# Designing a minibinder for an Imm33 domain protein

The surface this binder covers is a patchwork of strands, loops and helical turns, mixing nonpolar and charged side chains. It belongs to an Imm33 domain-containing immunity protein from Dialister. All structures and binding effects here are computed, not observed.

Target sequence: MRCGKYREGVILNESRMKMAVFMEDRKIQLTEWEGPDGCISTKRVAVEKMQVGFCYRTKPAGEWDSGWRFMAGDESHEYMDKPENSGIYKLITIVSIDPDVLPLLKAPCGSAFERDEKGIFHQVDDWHLE

The starting binder, 83 residues long: QRLSFDEVLRALREIYIELRSSGGSNLSDDELKAELRVEFRERGAIDDDDDYIFFDDENYDDFIDFFYDFYINGDRSFFRYRR

Co-folded model of the target and the binder:
Amino acid sequence: MRCGKYREGVILNESRMKMAVFMEDRKIQLTEWEGPDGCISTKRVAVEKMQVGFCYRTKPAGEWDSGWRFMAGDESHEYMDKPENSGIYKLITIVSIDPDVLPLLKAPCGSAFERDEKGIFHQVDDWHLE
Amino acid sequence: QRLSFDEVLRALREIYIELRSSGGSNLSDDELKAELRVEFRERGAIDDDDDYIFFDDENYDDFIDFFYDFYINGDRSFFRYRR
Repeated sequence: MRCGKYREGVILNESRMKMAVFMEDRKIQLTEWEGPDGCISTKRVAVEKMQVGFCYRTKPAGEWDSGWRFMAGDESHEYMDKPENSGIYKLITIVSIDPDVLPLLKAPCGSAFERDEKGIFHQVDDWHLE
Repeated sequence: QRLSFDEVLRALREIYIELRSSGGSNLSDDELKAELRVEFRERGAIDDDDDYIFFDDENYDDFIDFFYDFYINGDRSFFRYRR
């Protein structure tokens, strides 16, 4: 039985690592992303260029929307309550600011990730999308 | 002519402000959404280019409605942080 989990998958992973490293010197290309290219992010990330501290994938709001939501993790409740503190961006814009999110993008809706103090993302299981 | 997501949002905000200042104060949310859809399309932002996901006929109404609900009405169901 042919299954897609042999050398082909390894090759794809290596290509993603090359793109991540290449991103510091060149424009970023999401050549293997076939989903919607829109997302929502706070301006802490998109404008102020902070690293992503929390991100999650929720039900898309429309066909433009990947479902991805990004924040630096230091935003107050008051900050988040002002829609002008957030924007709609292309996924590649956020990935170019913080390449560490690239491996997370294919995670299913309902997934959430938190960056620890060593800078490593870990999946969180007790996170709700309320 | 291609617009970035940010350029589209800015254009929509400008149109919304014009609609409100020119007599939109008595319109319902649904009426303002309908006017926003018409005004943005008439300014040629969508006319000649099928390359943008927002300018596809199937996505257009959904995006305009989302802009209104999120940015104008502040519907936080699309972007929450519980901590």

The binder presents helix 1, helix 3 and a looping C-terminal tail. Each design mutates the best design so far and is compared with it.

## The tail and helix 3

How would F to K at position 54, with F to Y at position 78, change the interaction? It is predicted to strengthen it, and both mutations carry forward. Binder position 54 makes no lasting contact either way. In the tail, Y78 keeps the old contact with target A61 and the backbone hydrogen bond to target R69. The pose shifts, and the binder's R83 gains a backbone bond to target H128, but neither mutation can take sole credit.

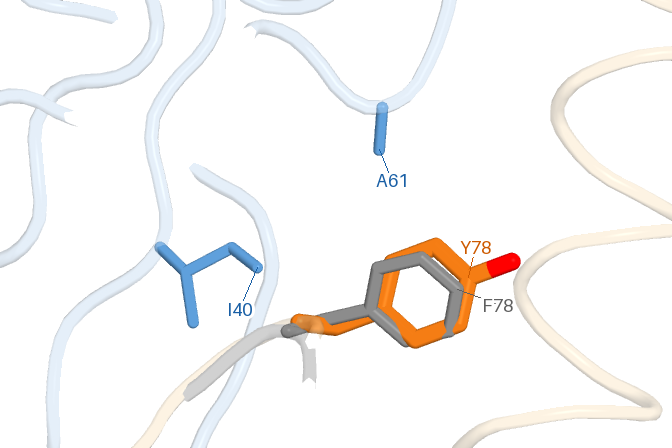
F to Y at position 78 near target I40 and A61, with the old side chain gray, the new one orange and target residues blue. Only one of the repeated predictions is pictured each time, with dashes for its possible hydrogen bonds; the text follows the consensus of the predictions, so the two can differ.

Does binding go down after N to Q at position 59 and F to L at position 70? Yes, predicted binding falls sharply, and no reliable pose emerges. On helix 3, N59 rests against target W64, and F70 against target P83 and S86. Leucine may be too small to replace the ring, though the two effects cannot be separated.

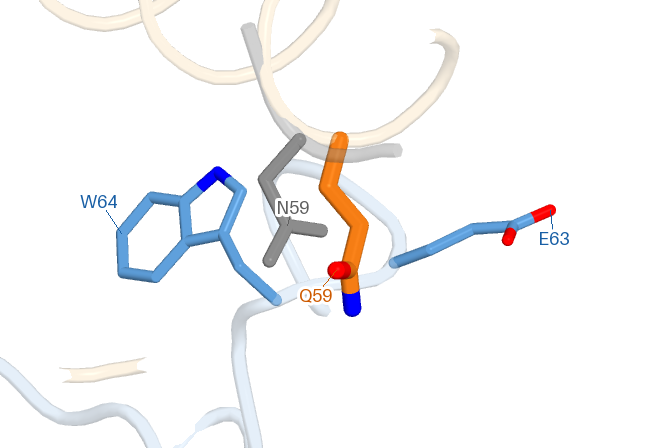
N to Q at position 59, with target E63 and W64.

Would one anticipate a drop in predicted binding from E to K at position 58? No, comparable binding is expected, and E58 stays. Reversing this helix 3 charge near the target's acidic E63 looks attractive, but both side chains only graze it, probably too lightly to matter.

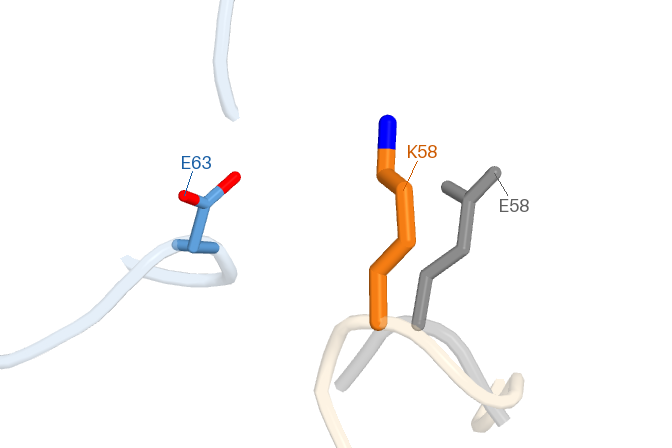
E to K at position 58, with target E63.

Does binding rise with F to M at position 66 and Y to N at position 78? No, it is predicted to fall steeply, and the binder cannot be placed with confidence. Two rings go at once: F66, which lies against target I40, W64 and I88, and Y78, against target A61. Either loss could be responsible.

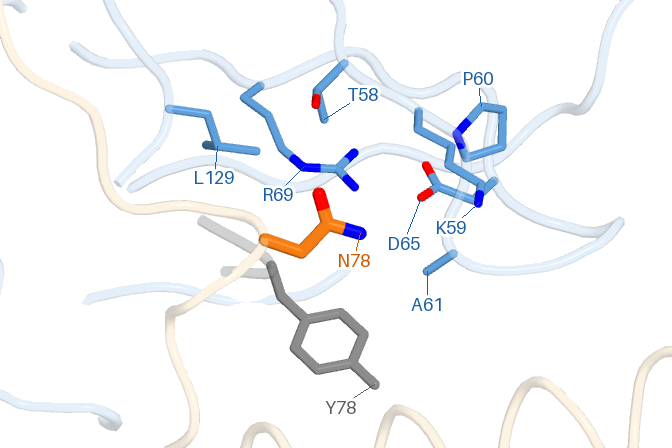
Y to N at position 78, with target residues including P60, A61 and R69.

## Helix 1 and the aromatic contacts

What would you expect from F to Y at position 5 and D to E at position 6? Expect stronger predicted binding, and this becomes the best design so far. In the preceding model, F5 touches only target I88. Y5 also reaches target G38, W64, Y89 and K90, and hydrogen-bonds to D37, plausibly anchoring the ring through its hydroxyl. Binder position 6 trades a salt bridge with target K43 for contact with target Y89.

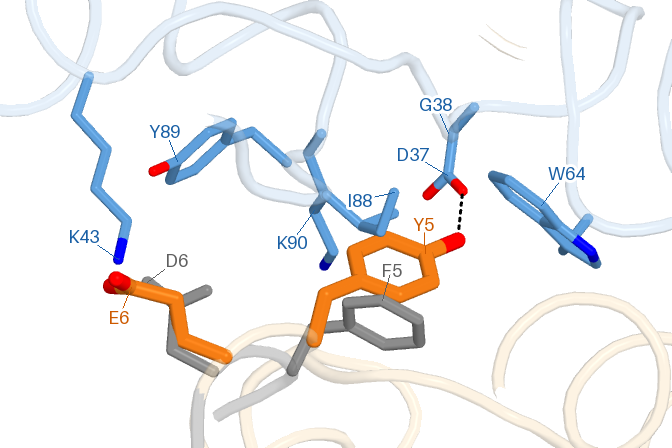
F to Y at position 5 and D to E at position 6, with the old binder laid onto the new pose near target D37, K43, I88 and Y89.

How would Y to A at position 78 and F to L at position 79 affect the interaction? They would weaken it, by prediction. A78 keeps the backbone bond to target R69 but loses A61. F79 nestles among target I40, S41, T42, Y56, R69, M71, M80 and S86; leucine retains only I40, R69 and M80, plus a backbone bond to Y56. Both smaller side chains probably leave space unfilled.

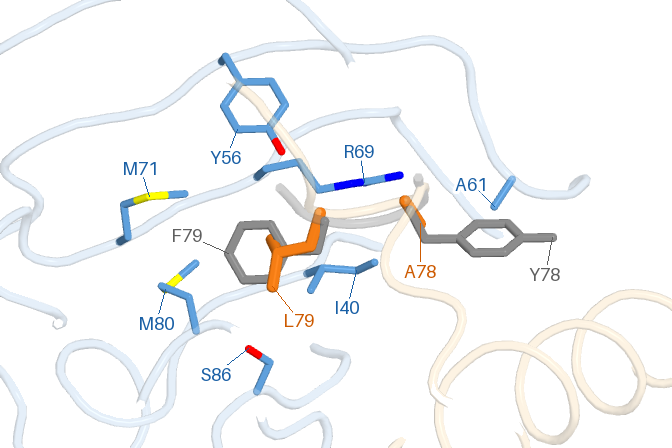
F to L at position 79 and Y to A at position 78, with target residues including I40, Y56, A61 and M80.

Is binding lower after Y to D at position 5 and F to L at position 70? Yes, far lower in the prediction, with no dependable pose. Aspartate removes the ring from the target's W64 and I88 patch and could put a negative charge beside its D37. The binder also gives up F70's contacts with target P83 and S86, so the blame cannot be assigned.

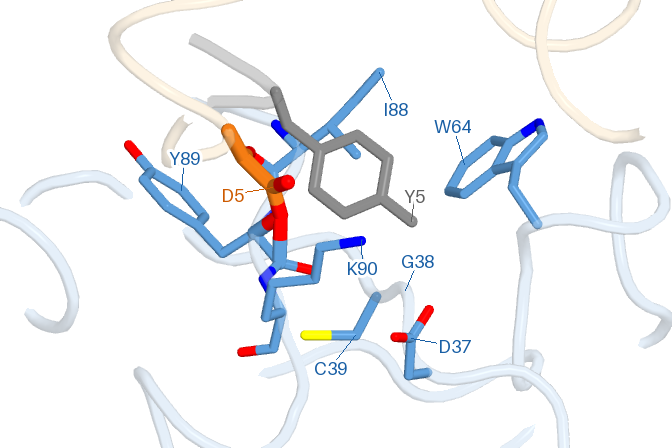
Y to D at position 5, with target residues including D37, W64 and I88.

Would the design with F to V at position 66, alone, be expected to bind less well? Yes, much weaker binding is predicted. Valine still meets target W64 and I88 but no longer reaches I40. Being nonpolar is apparently not enough here, and the site seems to favor the ring's size and shape.

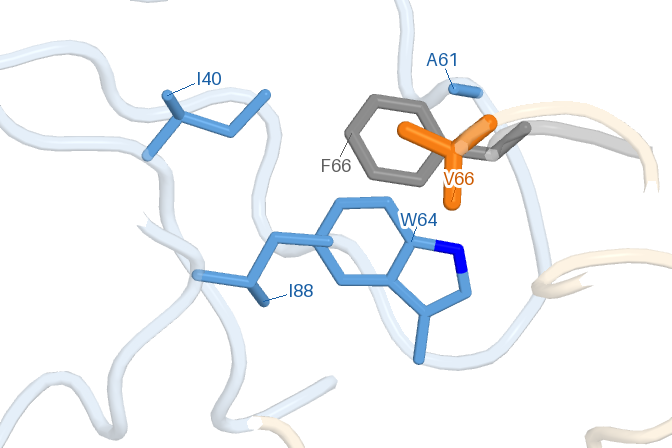
F to V at position 66, with target I40, A61, W64 and I88.

Do F to I at position 70 and Y to F at position 71 raise binding? No, modelled binding drops heavily, and the pose becomes uncertain. Both original helix 3 rings lean on target P83, and Y71 hydrogen-bonds to the backbone of target S86. The pair removes one ring and the other's hydroxyl.

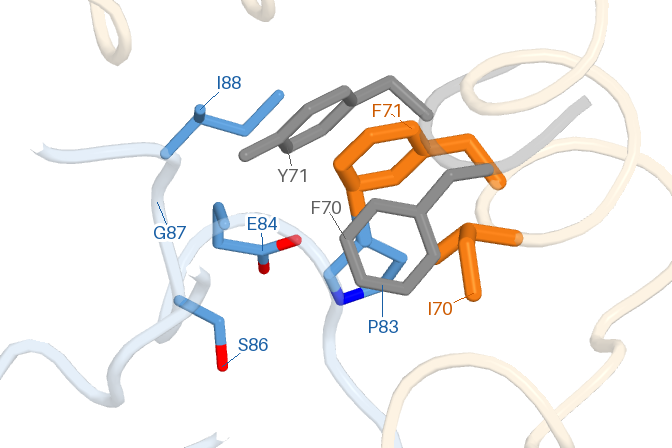
F to I at position 70 and Y to F at position 71, with target residues including P83 and S86.

What should follow from Y to S at position 5 and L to V at position 9? Expect predicted binding to be much weaker. Serine finds a hydrogen bond to the backbone of target I88, but touches none of tyrosine's other partners. Valine only brushes I88, where leucine sits firmly. One new hydrogen bond seems poor compensation for so much lost surface.

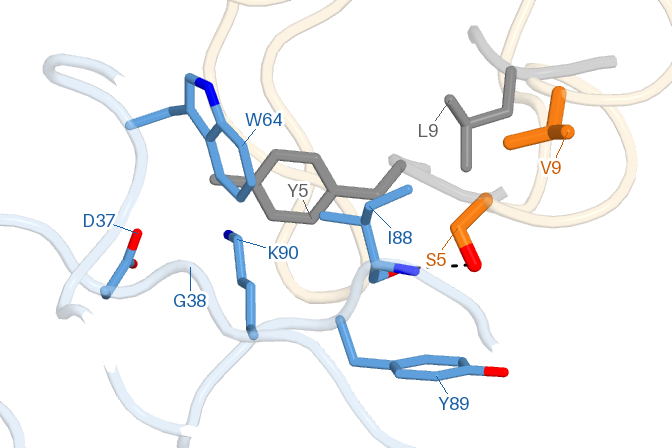
Y to S at position 5 and L to V at position 9, with target residues including D37, W64 and I88.

How would Y to F at position 5, keeping E6, change things? It would greatly weaken predicted binding. Phenylalanine holds target I88 and Y89 but loses the D37 hydrogen bond and the contacts with G38, W64 and K90. Only the hydroxyl differs, which suggests that it positions the whole ring.

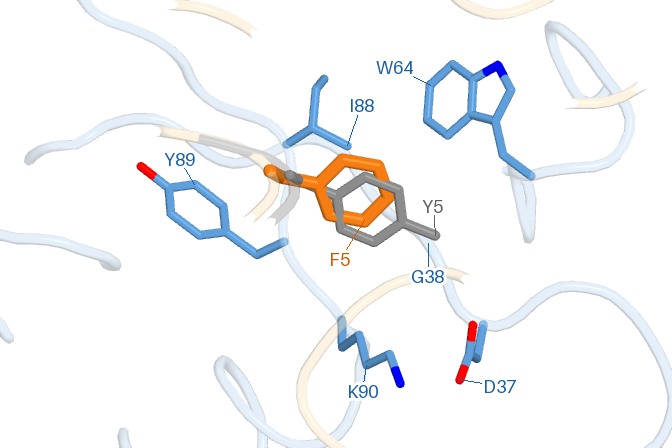
Y to F at position 5, with target residues including D37, G38, W64 and K90.

## Helix 3 and its neighbors

Does F to M at position 70 lower binding? Yes, it is predicted to go down. Methionine leaves target P83 and S86 and settles against I40. A flexible chain probably makes a poorer partner for proline than a flat aromatic face does.

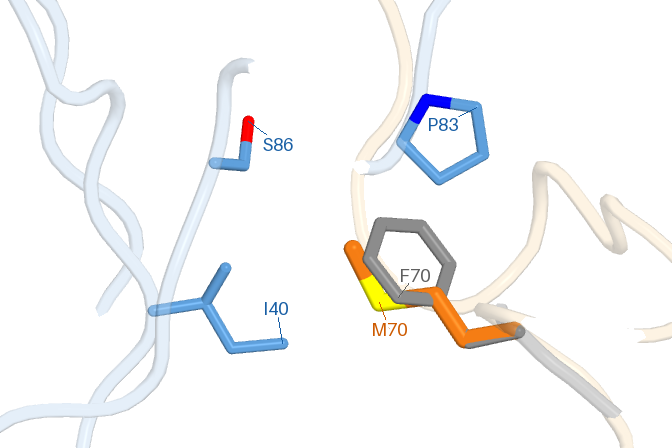
F to M at position 70, with target I40, P83 and S86.

Would one anticipate a loss from D to N at position 62 and F to W at position 70? Yes, a large loss is predicted. On helix 3, D62 touches target G62 and bonds to the backbone of E63, despite their like charges. N62 instead hydrogen-bonds to target W64 and the A61 backbone. W70 contacts target I40, S86 and I88 but misses P83. The larger ring may fit badly, though either mutation could contribute.

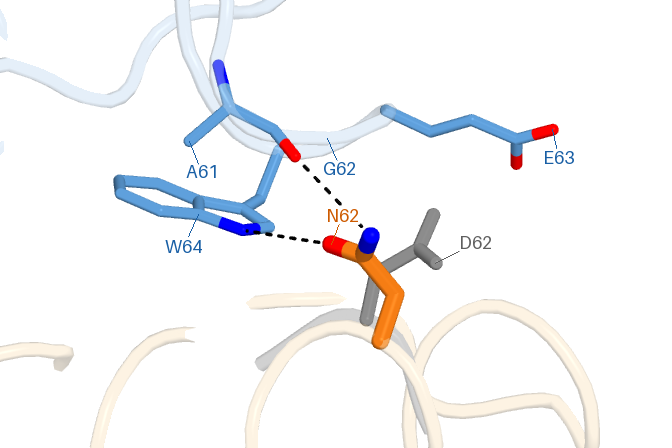
D to N at position 62, with target A61, G62, E63 and W64.

Does binding rise after E to Q at position 6? No, it is predicted to stay about level, so E6 remains. Glutamine keeps the contact with target Y89 and adds a hydrogen bond to the I88 backbone. The negative charge appears dispensable.

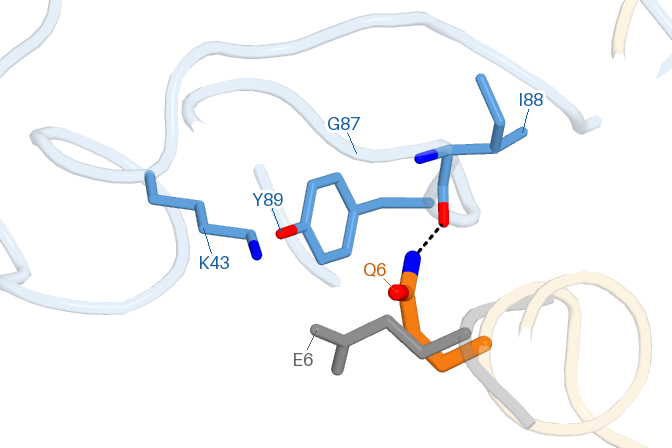
E to Q at position 6, with target K43, G87, I88 and Y89.

What would you expect of F to L at position 70 with R to K at position 76? Expect a steep fall in modelled binding. L70 loses target S86 and scarcely reaches P83. In the tail, R76 forms a salt bridge with target D81, whereas lysine just skims M80 and D81. The result fits a preference for F70 without isolating it.

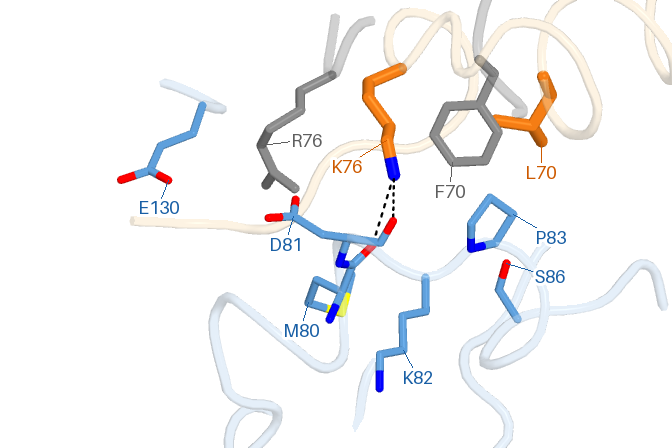
R to K at position 76 and F to L at position 70, with target residues including M80, D81, P83 and S86.

How would Y to F at position 71, by itself, alter the interaction? It is predicted to weaken it. The ring keeps target P83 and adds G87 and I88, but cannot bond to the S86 backbone, and the binder's F70 slips off P83. The hydroxyl may help hold both rings in place.

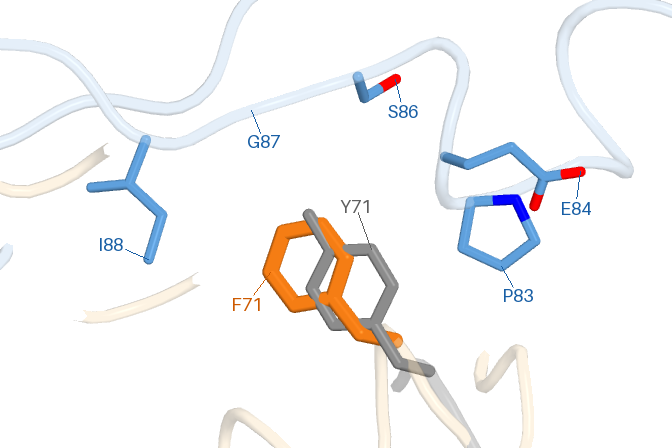
Y to F at position 71, with target residues including P83, S86 and I88.

## Along helix 1

Does binding drop with Y to F at position 5 and F to V at position 63? Yes, computed binding drops a long way. Neither new side chain keeps a stable contact, whereas Y5 and helix 3's F63 both meet target W64 and I88. The binder's L9 loses I88 too. Since the position 5 mutation is very costly alone, valine's share is unclear.

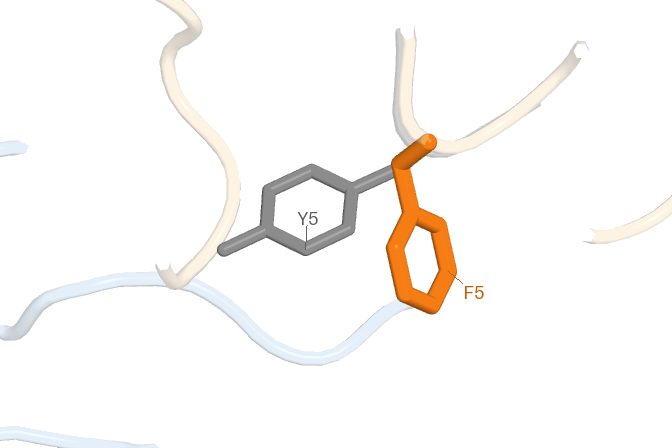
Y to F at position 5, with the old binder laid onto the new pose and no target residue close enough to draw.

Would the design with R to M at position 20 be expected to bind less well? No, better binding is predicted, and the mutation is kept. Neither side chain at this helix 1 position has a persistent target contact, so the contacts do not explain the gain. The binder even loses R76's salt bridge with target D81, suggesting that it is not essential.

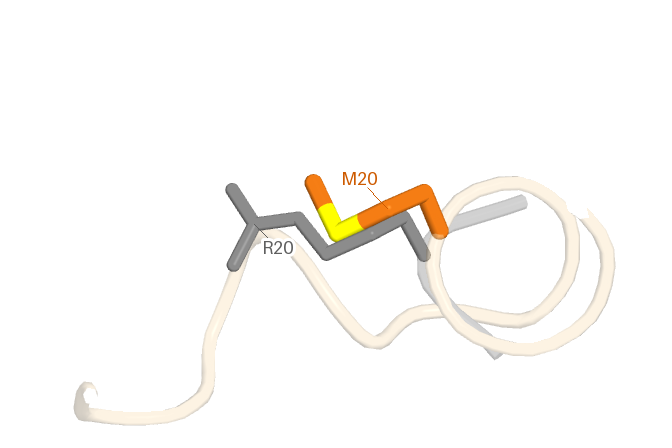
R to M at position 20, with no target residue close enough to draw.

## What the target favors

That design is the best overall, carrying Y5, E6, M20, K54 and Y78. It is predicted to bind far better than the start, with a confidently modelled interface.

Final sequence: QRLSYEEVLRALREIYIELMSSGGSNLSDDELKAELRVEFRERGAIDDDDDYIKFDDENYDDFIDFFYDFYINGDRSYFRYRR

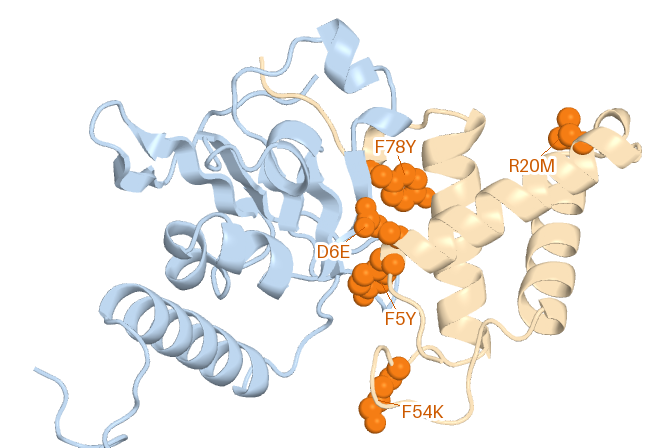
The final complex, with the target pale blue, the binder pale orange and side chains that differ from the start as orange spheres.

The predictions favor aromatic side chains, with hydroxyls where a polar partner waits. Binder position 5 wants tyrosine, joining target D37 to the patch around W64 and I88. Position 71 wants tyrosine for the target's S86 backbone. Phenylalanine suits position 66, spanning target I40, W64 and I88, and position 70, against target P83.

The binder's L9, F63, Y78 and deeply nestled F79 are worth keeping, though they are only ever replaced alongside other mutations. The tail's backbone bonds to target Y56, R69 and H128 round out the modelled interface.

Charge seems to matter little at binder positions 6 and 58, and M20 is favored for reasons the contacts leave open. Above all, the predictions argue against shrinking the interface rings, replacing F70, or removing the hydroxyls of Y5 and Y71.